# Substitutions in a nanobody designed against RlpA

RlpA is a bacterial endolytic transglycosylase, an enzyme that cuts the glycan strands of cell wall peptidoglycan. The site considered here consists mostly of loops, with some strand residues and a small part of a helix.

Target sequence: MQHIQKGLLLSLCLLLAACSSRYDESHGGSWRGYSETGYASYYADRYHGKKTASGERYRNNLNSAAHMELPFGSMVRVTNLANGKSVVVKVNDRGAFKNGRIIDLSKSAFSTIGNIREGIIKVKIEVL

Starting nanobody (VHH) sequence: QVQLVESGGGLAKPGGSLRLSCVATGTIISSYSLGWYRQAPGKDRELVAEITTRGYTNYADSVKGRFTISRDDAKNAVYLQMSDLKSEDTAVYYCNIRKYRPGGGPGDYEEYWGQGTRVTVSS

All structures and binding effects here come from computation rather than measurement. Numbering is sequential along each chain and follows no antibody scheme.

In the starting model, the binder's CDR2 lies against target Glu69 and Pro71 and forms a salt bridge with target Arg94. CDR3 covers the surface around target Tyr47 and the target loop from Arg94 to Lys98. Each candidate makes one substitution in the reference, the best design so far, and is compared with it.

## P106S

Binder Pro106, in CDR3, nestles among target Tyr43, Tyr47, Lys50, Thr52 and Tyr58. The P106S variant is predicted to leave the binder far less able to bind RlpA and is not kept. The complex cannot be modelled reliably, so the new contacts are unknown. Small, polar serine probably replaces neither the ring's fit against the tyrosines nor its restraint on the backbone.

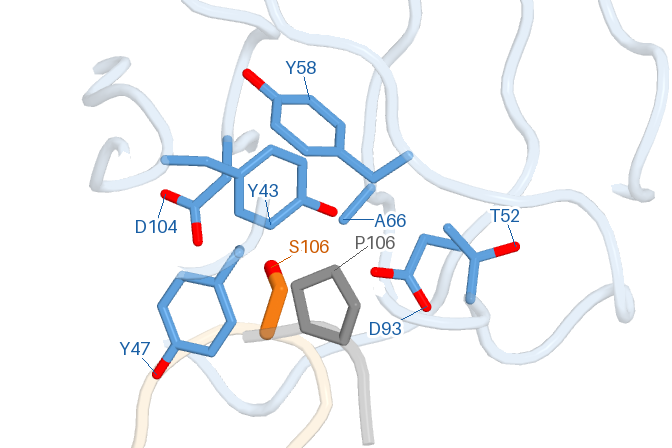
P106S laid onto the reference pose, with the old side chain gray, the new one orange, and target residues including Tyr43, Tyr47, Thr52 and Tyr58 blue. The close-ups each come from a single predicted structure, whose polar contacts are dashed; only those that persist from model to model count as bonds in the text.

## P102F

Binder Pro102, also in CDR3, rests against target Ala96 and Lys98. With P102F in place, predicted binding rises, and this candidate becomes the reference. Phenylalanine retains those contacts and also reaches target Phe97, suggesting that its larger, aromatic ring covers more of this loop's nonpolar surface.

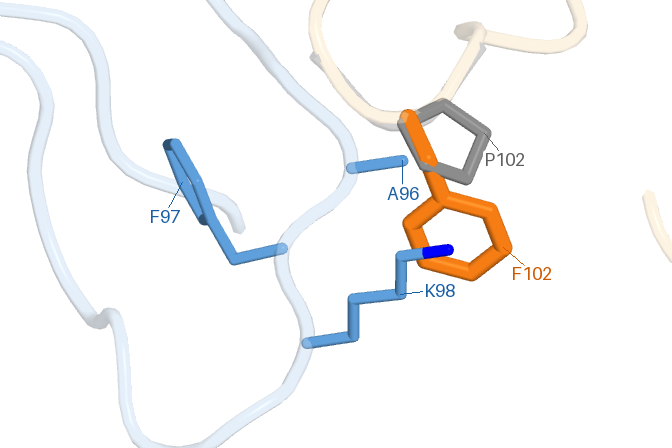
P102F with target Ala96, Phe97 and Lys98.

## Y100K

Binder Tyr100 in CDR3 lies against target Ala53, Arg94 and Gly95. With Y100K on the binder, computed affinity drops sharply relative to the reference, so tyrosine stays. No dependable binding geometry emerges. Lysine removes a flat ring and would bring positive charge near target Arg94, and either change could contribute.

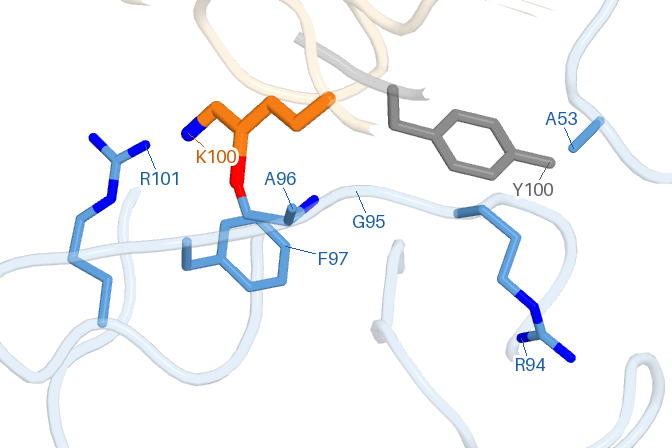
Y100K with target residues including Ala53, Arg94 and Gly95.

## G105T

Binder Gly105 in CDR3 hydrogen bonds to target Tyr47 through its backbone. Carrying G105T, the binder is expected to attach much less firmly, and the substitution is dropped. Its placement on the target is uncertain. A branched side chain may crowd this stretch of the loop or disfavor backbone angles that glycine adopts easily.

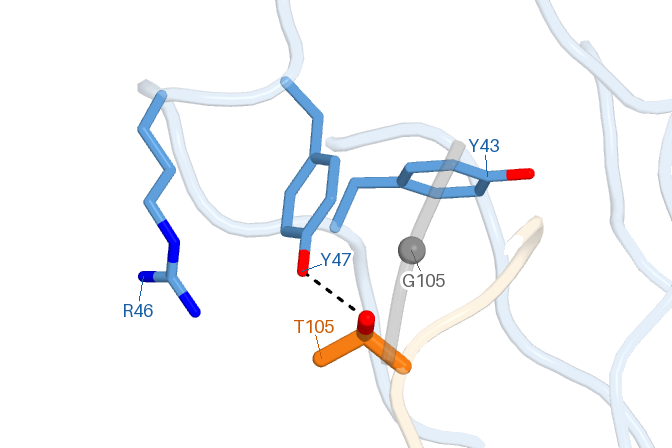
G105T with target Tyr43, Arg46 and Tyr47.

## Y56F

In the current reference, binder Tyr56 in CDR2 contacts target Trp31 and Glu69. When Y56F is introduced, the modelled complex is about as tight as before, and the reference stands. Phenylalanine keeps these neighbors and also meets target Tyr23, with no clear benefit. The tyrosine hydroxyl appears dispensable.

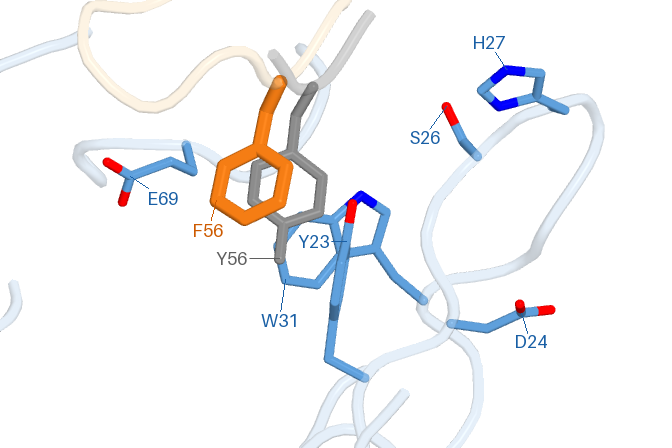
Y56F with target residues including Tyr23, Trp31 and Glu69.

## Y100R

Arginine replaces binder Tyr100, the CDR3 residue beside target Ala53, Arg94 and Gly95. The predicted effect of Y100R on binding is strongly detrimental, and tyrosine is retained. The model offers no trustworthy contacts. Arginine's flat guanidinium group evidently does not stand in for the ring, and the shared result with lysine suggests a need for aromatic packing, an intolerance of positive charge, or both.

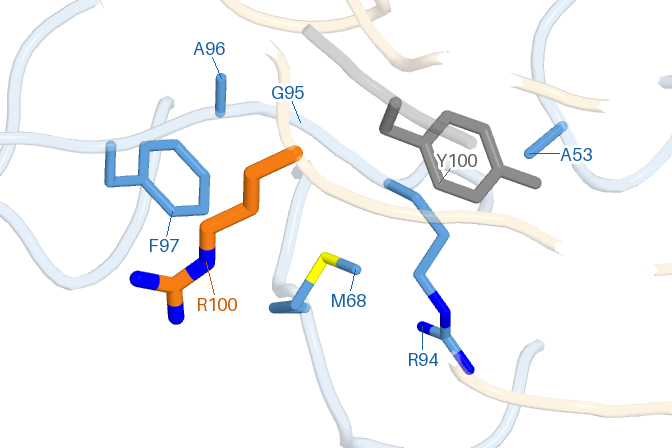
Y100R with target residues including Ala53, Met68, Arg94 and Gly95.

## T57S

Binder Thr57 in CDR2 hydrogen bonds to the backbone of target His27 and Gly28. The T57S variant is predicted to leave the binder about as able to bind, and is not carried forward. Although serine keeps a hydroxyl, it loses those bonds and only grazes target Gly28. The bonds may add little overall because water can satisfy the same groups.

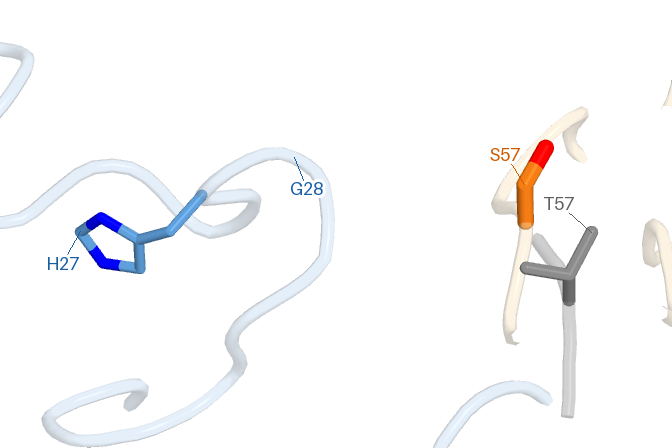
T57S with target His27 and Gly28.

## G105L

Leucine replaces binder Gly105, whose backbone bonds to target Tyr47. With G105L in place, computed binding falls steeply, and glycine stays. The bound arrangement is too uncertain to interpret. Since polar threonine and nonpolar leucine both fare badly, the likely difficulty is room or backbone conformation rather than polarity.

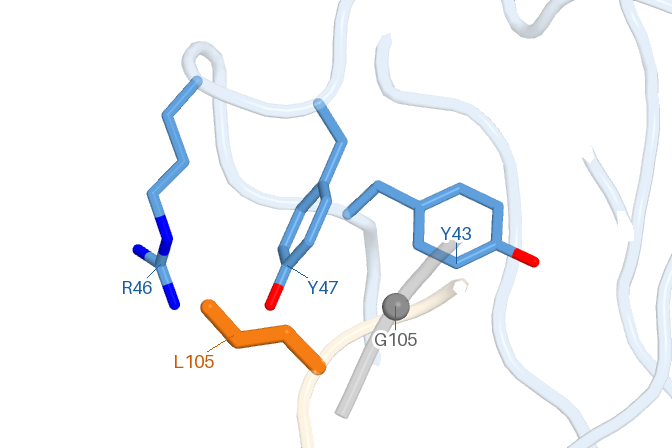
G105L laid onto the reference pose, with target Tyr43, Arg46 and Tyr47.

## Y56P

Proline replaces binder Tyr56, removing the aromatic ring beside target Trp31 and Glu69. With Y56P on the binder, predicted affinity roughly matches that of the reference, which is retained. Proline still contacts both residues, while binder Thr52 loses its packing against target Glu69. The position seems to need no aromatic ring and to tolerate a constrained backbone.

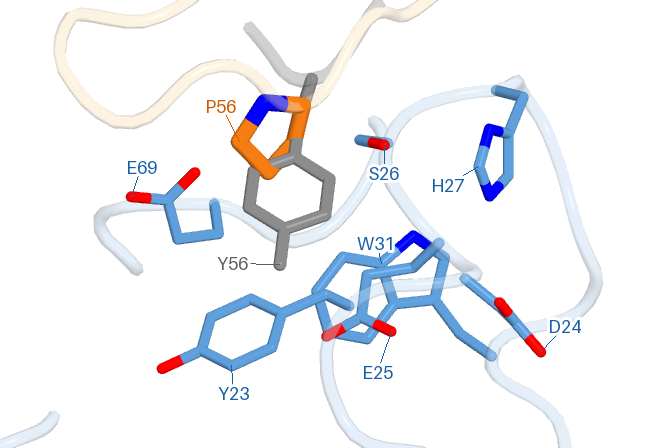
Y56P with target residues including His27, Trp31 and Glu69.

## P106R

Arginine replaces binder Pro106 in its niche among target Tyr43, Tyr47, Lys50, Thr52 and Tyr58. Carrying P106R, the binder is expected to attach far less firmly, so proline remains. The model cannot place this candidate with any certainty. That both a long, charged side chain and a small, neutral one do poorly points to proline's particular shape and rigidity.

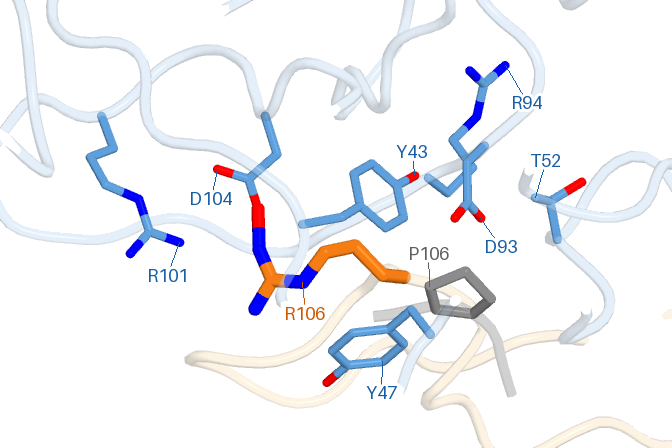
P106R with target residues including Tyr43, Tyr47, Thr52 and Asp93.

## F102Y

Binder Phe102 in CDR3 lies along target Ala96, Phe97 and Lys98. When F102Y is introduced, the complex is predicted to be essentially no different in strength, and phenylalanine stays. Tyrosine touches the same residues, so the ring probably supplies the useful packing while the hydroxyl is simply tolerated.

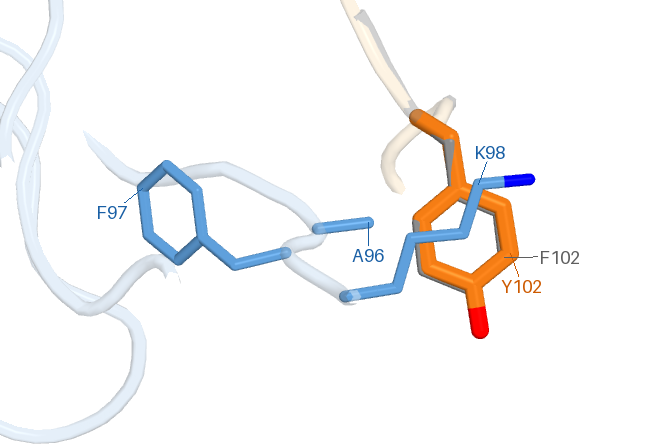
F102Y with target Ala96, Phe97 and Lys98.

## G103M

Binder Gly103 in CDR3 makes only glancing contact with target Tyr47 and Ala96. The computed effect of G103M on binding is detrimental, and the candidate is set aside. Methionine merely brushes target Ala96 and target Arg101, while binder Phe102 loses its packing against Ala96. The added bulk or reduced flexibility may shift the loop, costing a neighbor's contact for little return.

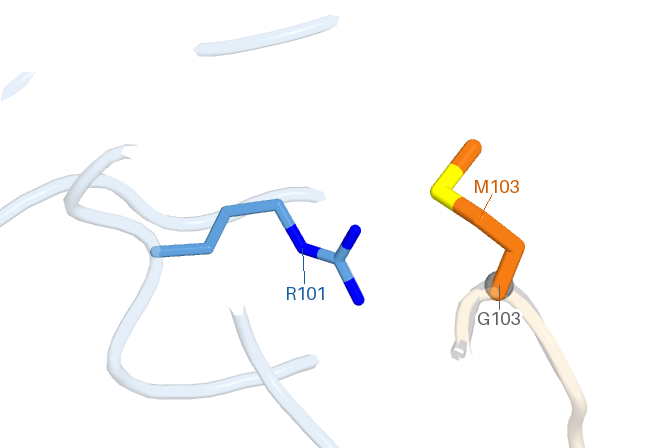
G103M with target Arg101.

## N58Y

Binder Asn58 in CDR2 sits against target Pro71. The N58Y variant is predicted to leave the binder better able to bind RlpA, and it becomes the reference, with P102F retained. Tyrosine spans target Pro71 and Phe72, and binder Glu50 also gains contact with Phe72. An aromatic ring suits this nonpolar patch, and the gain may reflect both direct packing and a closer fit nearby.

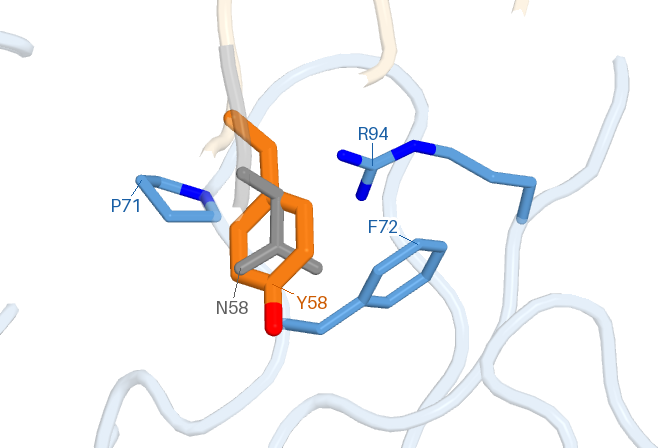
N58Y with target Pro71, Phe72 and Arg94.

## R54K

Binder Arg54 in CDR2 leans against target Glu69. With R54K in place, predicted binding stays about level, and the reference keeps arginine. Lysine preserves the contact, so either long, positively charged side chain appears to suit this acidic neighbor.

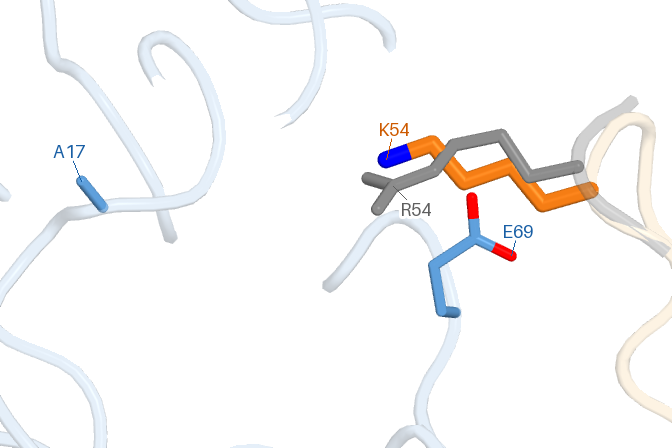
R54K with target Ala17 and Glu69.

## Y56S

Serine replaces binder Tyr56, which still touches target Trp31 and Glu69. With Y56S on the binder, computed affinity increases, and the substitution joins P102F and N58Y in the reference. Serine gives up the Trp31 contact but stays against Glu69 and now hydrogen bonds to it. Its short side chain probably places a hydroxyl where the carboxylate can use it, whereas tyrosine holds its hydroxyl farther out. Phenylalanine and proline have none to offer, although they are assessed only in the absence of N58Y.

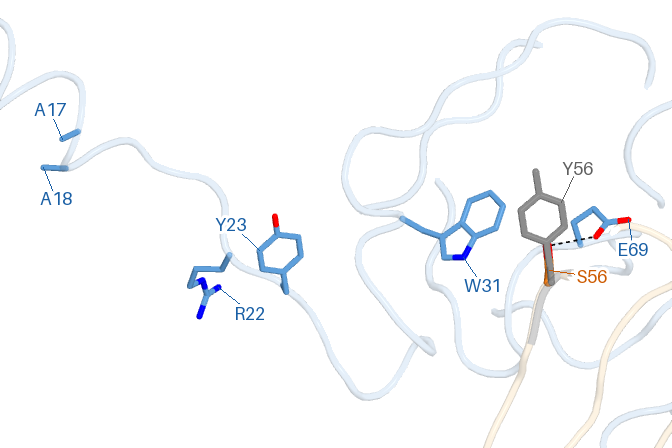
Y56S with target residues including Tyr23, Trp31 and Glu69.

## R101M

Binder Arg101 in CDR3 has only marginal contact with target Ala96. Carrying R101M, the binder is expected to attach with about equal firmness, and the reference is unchanged. Methionine likewise just skims Ala96, suggesting that the charge at this position matters little to the interface.

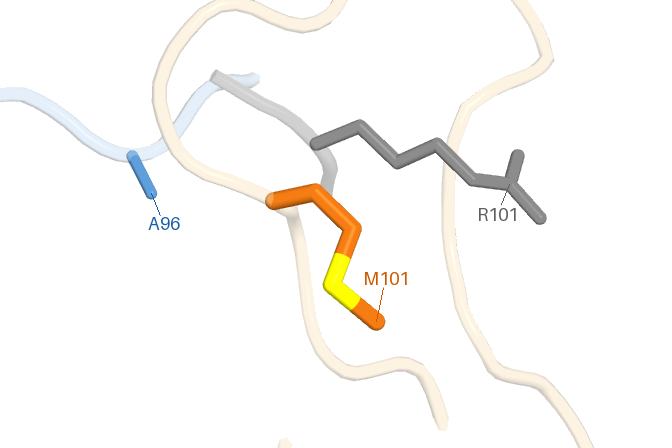
R101M with target Ala96.

## The design with Y56S, N58Y and P102F

The best design overall carries Y56S, N58Y and P102F. It is predicted to bind far better than the starting nanobody, and its interface is modelled with confidence.

Final sequence: QVQLVESGGGLAKPGGSLRLSCVATGTIISSYSLGWYRQAPGKDRELVAEITTRGSTYYADSVKGRFTISRDDAKNAVYLQMSDLKSEDTAVYYCNIRKYRFGGGPGDYEEYWGQGTRVTVSS

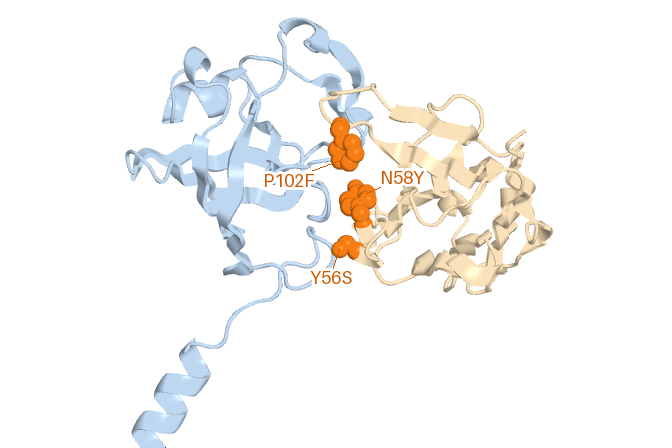
The whole final complex, with the target pale blue, the binder pale orange, and the side chains changed by Y56S, N58Y and P102F as orange spheres.

## What RlpA wants from a binder

In the binder's CDR3, the predictions favor Tyr100 against target Ala53, Arg94 and Gly95, and an aromatic ring at position 102, either phenylalanine or tyrosine, along target Ala96 to Lys98. They strongly favor keeping binder Gly105 and Pro106, which fit the surface around target Tyr47. Binder Gly107 and Asp108 add hydrogen bonds to the backbone of target Lys51 and to target Tyr47, respectively, though no candidate tests their importance.

In CDR2, the predictions favor tyrosine at binder position 58 over target Pro71 and Phe72, and a small hydrogen bond donor, serine, at position 56 facing target Glu69. Other contacts persist but are untested: binder Glu50 forms the salt bridge with target Arg94, binder Thr52 bonds to target Glu69, and binder framework residue Leu47 meets target Phe72. Binder positions 54, 57 and 101 accept the substitutions tried with little predicted change.

The changes to avoid in the binder are a positively charged residue in place of Tyr100, the loss of Pro106, and added bulk at Gly105 or, less severely, Gly103. Overall, the predictions favor preserving the glycine and proline stretch of CDR3, covering the target's nonpolar loop patches with aromatic rings, and offering target Glu69 a short polar partner.